Designing a nanobody against a DUF1223 protein

The starting design is a nanobody that meets a DUF1223 domain-containing protein from Bacteroidota mainly through its CDR3 loop. All structures and binding outcomes here come from computer modelling, not from measurement.

Target sequence: MTKLKRMNYVLLIFLVLAGSTWHTDSDKTTRFEPVAVIELFTSQGCSSCPAADRLLTKTLKESGKNIMALSFHVDYWNHLGWADPFSDKAYTKRQYAYAKQFNSRSVYTPQMVVNGKAQFVGSNEAALKKALNEATQRTPPANFTALSASPASGKVLKVRYQLEGDYQNCQVNFALVSKHETTAIQRGENGGRTLSSDNVVRQFVKVPAKSAGEVLLNDIDSGAIDLSVIAYVQKNDGLRIVGAAKAGIE

Starting nanobody: QVQLQESGGGLVQAGDSLRLSCTTSGSGFSIVMTGWFRQAPGEEREFGASISSTGRTRYADSVKGRFTISRDNAKNTVYLQMNSLKAEDTAVYYCAALVLFRGDPPYYSYYWGQGTQVTVSS

Here is the predicted structure of the unmutated complex.
Amino acid sequence: MTKLKRMNYVLLIFLVLAGSTWHTDSDKTTRFEPVAVIELFTSQGCSSCPAADRLLTKTLKESGKNIMALSFHVDYWNHLGWADPFSDKAYTKRQYAYAKQFNSRSVYTPQMVVNGKAQFVGSNEAALKKALNEATQRTPPANFTALSASPASGKVLKVRYQLEGDYQNCQVNFALVSKHETTAIQRGENGGRTLSSDNVVRQFVKVPAKSAGEVLLNDIDSGAIDLSVIAYVQKNDGLRIVGAAKAGIE
Amino acid sequence: QVQLQESGGGLVQAGDSLRLSCTTSGSGFSIVMTGWFRQAPGEEREFGASISSTGRTRYADSVKGRFTISRDNAKNTVYLQMNSLKAEDTAVYYCAALVLFRGDPPYYSYYWGQGTQVTVSS
């Protein structure tokens, strides 16, 4: 604000100057609240994955509303004695998109990715704490000023959103999640166990980012319980997450 | 470092047999499963067959009864014996392996070979 210093010259005793045209900028530089989006790639067939599923549950219980999580069940365990009912090849494809960004030719379970940037073995609590601490110290470039999810006719959910800030060259991701799922595992590496997962992704769609929009989530499974929508803005290049919000079903 | 090397692809006529091999090299891991997948032009990669470290086998319906997966532990090699080949079996065949790294914490990693072409002419 170099202009204000120039206006401080004495010539204008008249306006005391001072007053000079000083103004409060607090809202002009409004910092959006920091957000962290944890994406866990996991499988019910994976014997090292329950530890990561439990760590996610613990983390969500101890965290505020600005920490959001998604469990993506991958499909490459399905032919090993237990087909994961929440798995989808699309979630495996998303994991490979991250692997490409991280210059890796393989995928692994359990994997956590935080804000599309930090990645580590999903049961590594120290790495998760470090990633969340770093995420909560940064001001995100974008913010949702509105996010709502409401039933429409049939098995359709209407999601409406509004964005502010910098979302150039971004997609908006919409994940329909079940807050908590419990499954008795009958076969495979985890046979005889009862496993729980939080924020299990049931549907995932992406659209180009706009200042406002509406998406339809079709074919909502009537057996799903305690659904919510997590929306997040992701750069096309580099895959960093630059804003996020969560909404219950109205 | 895990590496998978496929071999045994080629051009054959319908009704012929062909055997693919997948050799796994590297150290510091345990193989949990090795599988064969295939991808025809313009199509998605699809599961064909798998064999676990304990010898359990699984087959896609499209190949069951014609293809046999087997393992030679001494050679770290998994074979896919393909009999009664059809034009529809023409694809790039990929080996994949799921391996356990017993680090702290442990994790499972999934690797692909580069693929081998199988072409079945009528």

Numbering is sequential along each chain, not by an antibody scheme, and residues are the binder's unless marked as the target's. Tyr108 and Tyr110 in CDR3 form backbone hydrogen bonds with target strand residues Thr109 and Val107. Met33, Phe47 and Arg58 meet the target loop bearing His79 and Leu80. From the framework, Glu44 forms a salt bridge with target Lys89, and Trp112 hydrogen-bonds to target Tyr96.

1. R56W+Y108Q. Arg56 in CDR2 grazes target Gly81, while Tyr108 lies against target Cys46, Ser48 and Trp77 and hydrogen-bonds to target Ser47. This design is a far poorer predicted binder than the start. Trp56 finds no steady partner, and Gln108 adds hydrogen bonds to target Ser48 and Glu189. These may not repay the loss of a ring, though either swap could be responsible.

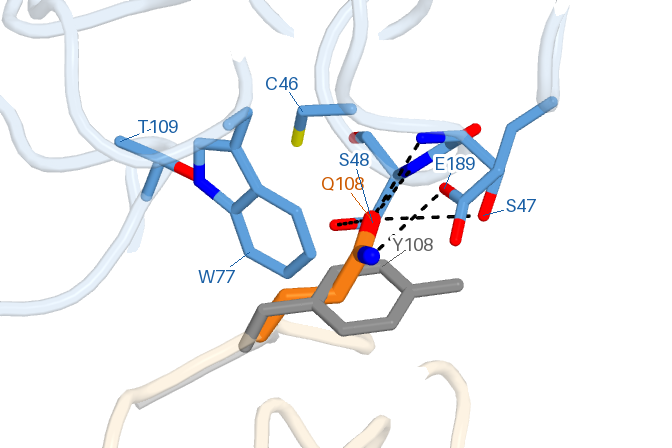
Y108Q beside target Cys46, Ser47, Ser48, Trp77, Thr109 and Glu189, with the old side chain gray, the new one orange and target residues blue. In every panel, a dashed line is a polar contact in that particular model; the description keeps to bonds found in a majority of the models.

2. R58E+L98Y+Y107H. Arg58 touches target His79 and bonds to its backbone. In CDR3, Leu98 rests on target Tyr76 and Trp77, and Tyr107 on target Tyr108 and Val121. The result is a much poorer predicted binder. The model cannot place it with confidence, so there are no contacts to explain why.

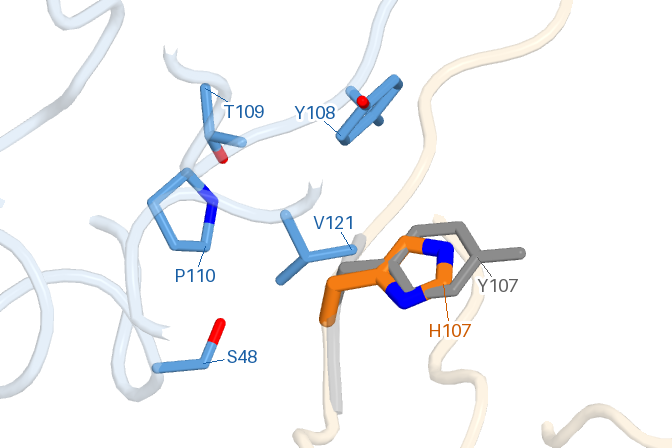
Y107H with target Ser48, Tyr108, Thr109, Pro110 and Val121.

3. P105N+Y108H+S109A. Pro105 contacts target Val121, Ser123 and Asn124, Tyr108 sits by target Ser48 and Trp77, and Ser109 hydrogen-bonds to target Ser106 and Val107. This is a better predicted binder, and it becomes the current lead with all three swaps. Asn105 stays against target Val121 and Asn124, while Ala109 gives up the serine's bonds. His108 keeps the backbone pairing, touches target Trp77 and hydrogen-bonds to target Ser48. A compact polar ring may suit this partly polar site, but the credit is shared.

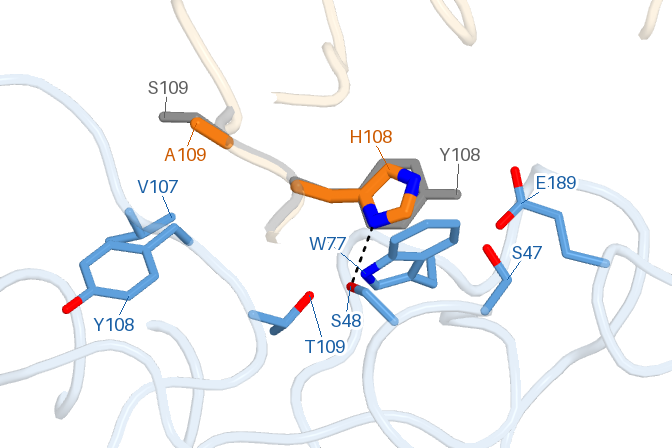
Y108H+S109A among target Ser47, Ser48, Trp77, Val107, Tyr108, Thr109 and Glu189.

4. R58N+Y107W+Y110W. Arg58 bonds to target His79, Tyr107 covers target Tyr108 and Val121, and Tyr110 leans on target Tyr76. Against the current lead, the design is a poorer predicted binder. Both tryptophans keep the old contacts and Trp110 also reaches target His79, but the short Asn58 loses its hydrogen bond there. That loss or the extra bulk may be the cost.

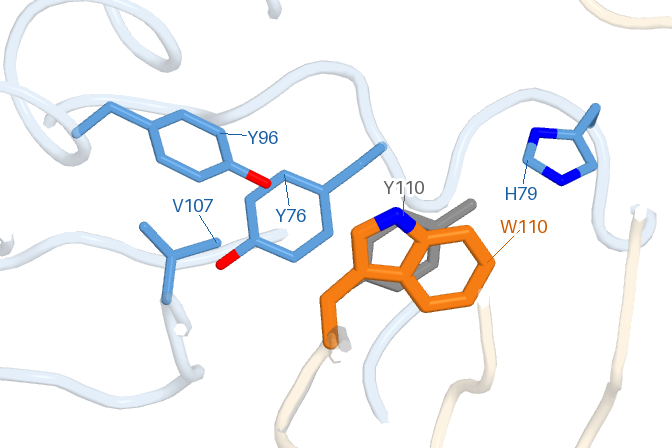
Y110W with target Tyr76, His79, Tyr96 and Val107.

5. R58Y+Y110L. Arg58 again starts on target His79, and Tyr110 on target Tyr76. The pair gives a better predicted binder, and both swaps carry forward in the current lead. Tyr58 lies on target Leu80 and Gly81, while Ser50 in CDR2 now bonds to the backbone of target His79. Leu110 keeps its backbone pairing and fits against both target Tyr76 and Val107. Improved nonpolar packing at either site is a plausible reason.

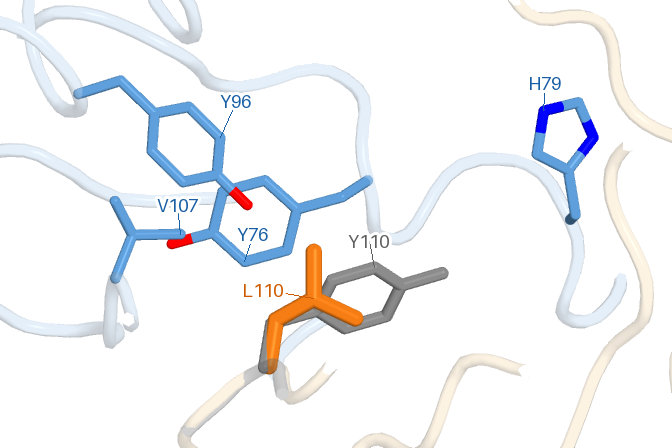
Y110L with target Tyr76, His79, Tyr96 and Val107.

6. Y58R+D104P+H108Y. Tyr58 covers target Leu80 and Gly81, Asp104 in CDR3 has no steady contact, and His108 bonds to target Ser48. A poorer predicted binder results. Pro104 also lacks a partner, and Tyr108 bonds to target Ser47 and Glu189. Arg58 returns to target His79, where Ser50 loses its bond and framework Phe37 its contact. The two reversions probably undo earlier gains, although the proline could also alter the loop.

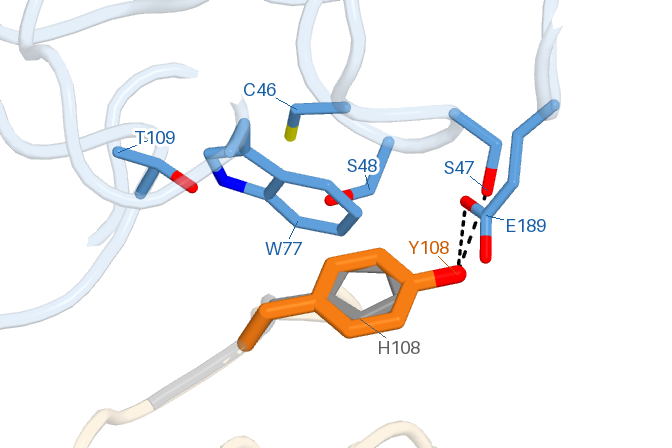
H108Y with target Cys46, Ser47, Ser48, Trp77, Thr109 and Glu189.

7. Y107I+L110F. Tyr107 rests on target Tyr108 and Val121, and Leu110 on target Tyr76 and Val107. Predicted binding is about the same, so the current lead stays. Ile107 keeps both partners. Phe110 loses side-chain contact with target Val107, and Glu44 gains a salt bridge to target Lys93. Both positions seem to tolerate another hydrophobic residue, unless the effects cancel.

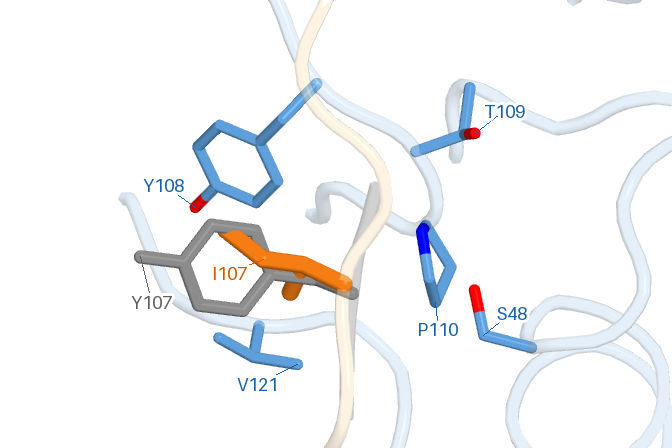
Y107I with target Ser48, Tyr108, Thr109, Pro110 and Val121.

8. S50R+P106K+H108Q. Ser50 bonds to the backbone of target His79, Pro106 in CDR3 brushes target Ser48, Pro110, Val121 and Ser123, and His108 contacts target Ser48 and Trp77. Together the swaps make a far poorer predicted binder. Arg50 keeps the bond, but Phe37 and Phe47 lose target His79, and Tyr58 loses target Leu80, which suggests crowding. Lys106 makes only glancing contact, and Gln108 lets go of target Ser48.

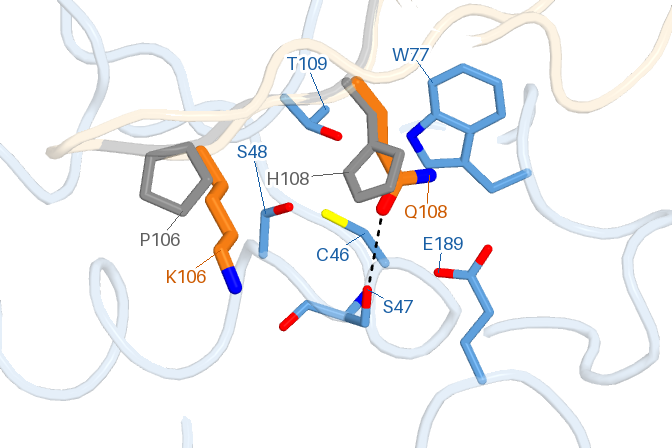
H108Q+P106K with target Cys46, Ser47, Ser48, Trp77, Thr109 and Glu189.

9. S50D+L110D. Ser50 holds the backbone of target His79, and Leu110 sits against target Tyr76 and Val107. This design, too, is a much poorer predicted binder. Asp50 loses the bond, and Tyr58 slips off target Leu80. Asp110 hydrogen-bonds to target Tyr96 but gives up the leucine's packing. Stripping water from a charge in such nonpolar surroundings is likely costly.

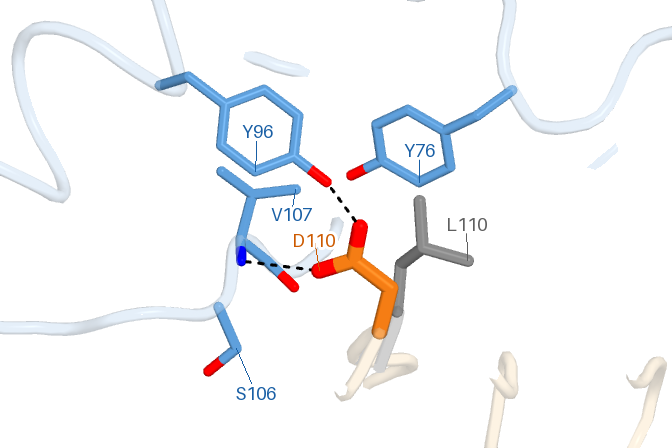
L110D with target Tyr76, Tyr96, Ser106 and Val107.

10. S52Y+Y58W+L110F. Ser52 in CDR2 skims target Leu80, Tyr58 covers target Leu80 and Gly81, and Leu110 touches target Tyr76 and Val107. The outcome is a poorer predicted binder. Tyr52 gains packing and a hydrogen bond at target Leu80, but Trp58 keeps only target Gly81, and Leu98 loses target Tyr76. Phe110 again lacks packing on target Val107. Since it was tolerated in design 7, the larger CDR2 residues are the likelier cause.

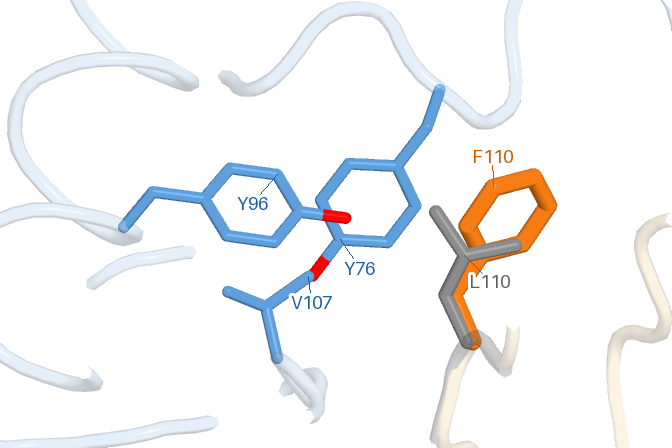
L110F with target Tyr76, Tyr96 and Val107.

11. V32T+Y111G. Val32 in CDR1 touches target Trp77, and Tyr111 in CDR3 rests on target Ser106. This is a far poorer predicted binder, with no reliable modelled placement. Contacts therefore offer no explanation, although threonine is more polar than valine and glycine could loosen CDR3.

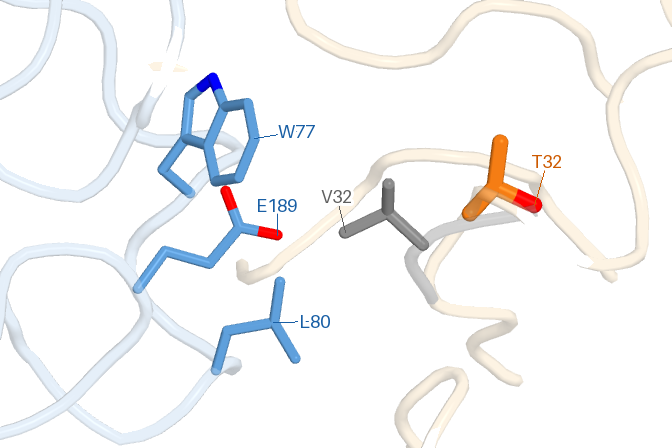
V32T laid onto the earlier design's pose, with target Trp77, Leu80 and Glu189.

12. S50D+Y111W. Ser50 bonds to target His79, and Tyr111 contacts target Ser106. The design comes out a poorer predicted binder. Trp111 keeps its contact, and Trp112 gains a backbone hydrogen bond to target Arg105. Asp50 again loses its bond, while Phe37 and Tyr58 come away from the target loop. Aspartate, ionized, cannot donate a hydrogen bond as serine can, which may explain the repeated loss.

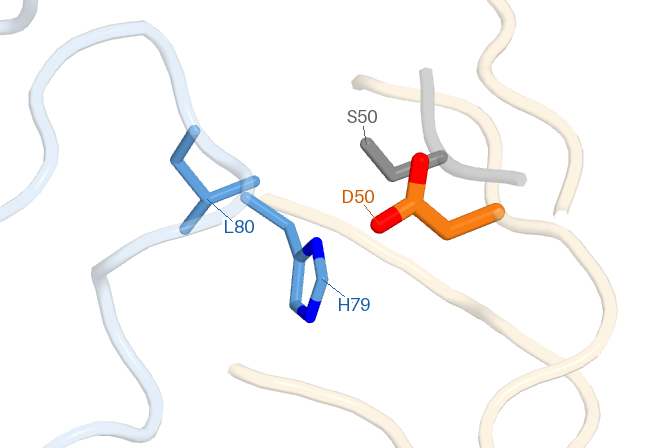
S50D with target His79 and Leu80.

13. P106W+H108L+L110A. Pro106 lightly touches the surface around target Val121, His108 bonds to target Ser48, and Leu110 meets target Tyr76 and Val107. These swaps yield a much poorer predicted binder. Trp106 adds no firm contact, Leu108 cannot make the histidine's side-chain bond, and Ala110 no longer packs on target Val107. Both backbone pairings survive, so they appear insufficient by themselves.

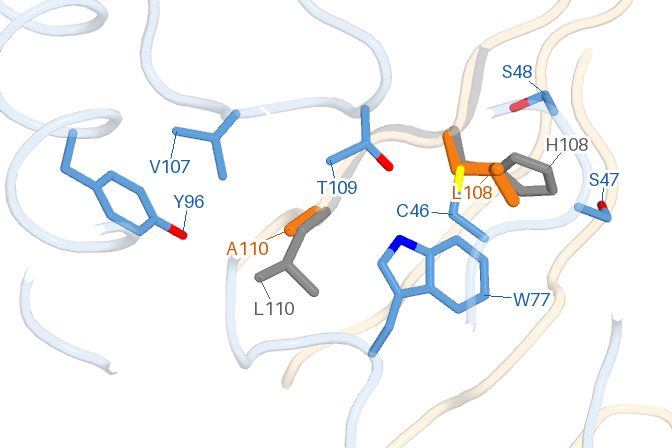
H108L+L110A with target Cys46, Ser47, Ser48, Trp77, Tyr96, Val107 and Thr109.

14. L98F+P106F. Leu98 lies on target Tyr76 and Trp77, and Pro106 sits loosely near target Ser48. A far poorer predicted binder emerges. Phe98 additionally reaches target Leu80, but Ser50 loses its bond, and Phe106 remains loosely engaged. A ring may be too bulky at 98, or the proline may be needed to shape CDR3.

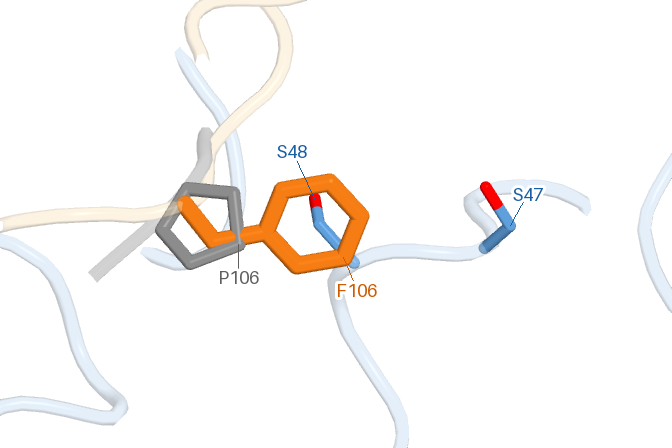
P106F with target Ser47 and Ser48.

15. S52Y+N105Y. Ser52 grazes target Leu80, while Asn105 contacts target Val121 and Asn124 and, in the current lead, hydrogen-bonds to target Ser123. This design is a poorer predicted binder. Tyr52 again engages target Leu80, and Tyr105 touches all three of the asparagine's partners without its hydrogen bond. That loss may matter, though Tyr52 also featured in design 10.

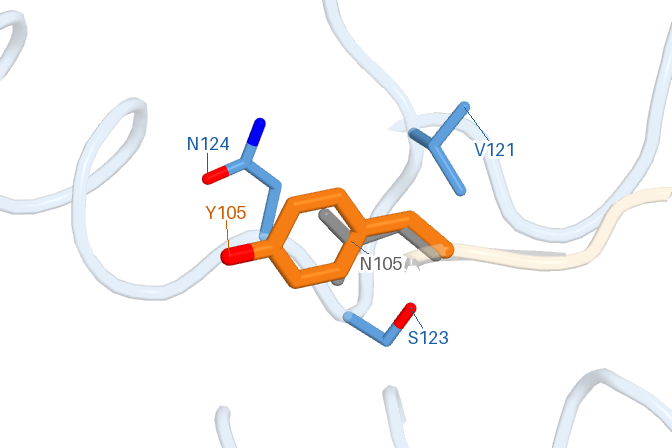
N105Y with target Val121, Ser123 and Asn124.

The best overall is design 5, which carries R58Y+P105N+Y108H+S109A+Y110L. It is a far better predicted binder than the start, with a confidently modelled interface.

Final nanobody: QVQLQESGGGLVQAGDSLRLSCTTSGSGFSIVMTGWFRQAPGEEREFGASISSTGRTYYADSVKGRFTISRDNAKNTVYLQMNSLKAEDTAVYYCAALVLFRGDNPYHALYWGQGTQVTVSS

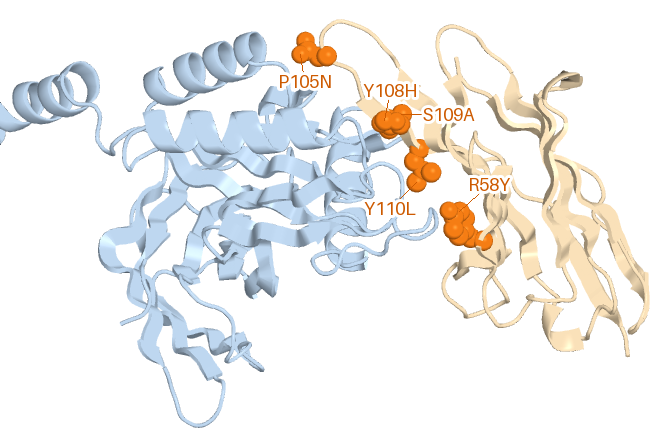
The final complex, with the target pale blue, the binder pale orange and side chains that differ from the start as orange spheres.

Because the swaps came in groups, preferences at single positions remain inferences. The predictions favor a CDR3 whose backbone pairs with target Val107 and Thr109, with a small polar ring, histidine, at 108 and a hydrophobic residue such as leucine at 110. Nearby they favor asparagine at 105 for target Ser123, proline at 106, tyrosine or isoleucine at 107, and leucine at 98 against target Tyr76 and Trp77. At the target's His79 to Gly81 loop, they favor a small hydrogen-bond donor at 50 and tyrosine at 58. The best design also keeps Val32, Met33, Tyr111 and the framework contacts of Phe37, Glu44, Phe47 and Trp112.

The predictions weigh against charge at 50 or 110, alanine at 110, glutamine or leucine at 108, larger rings at 52 or 98, and replacing Pro106. Extra hydrogen bonds alone are a poor guide, since several poorer predicted binders gain them.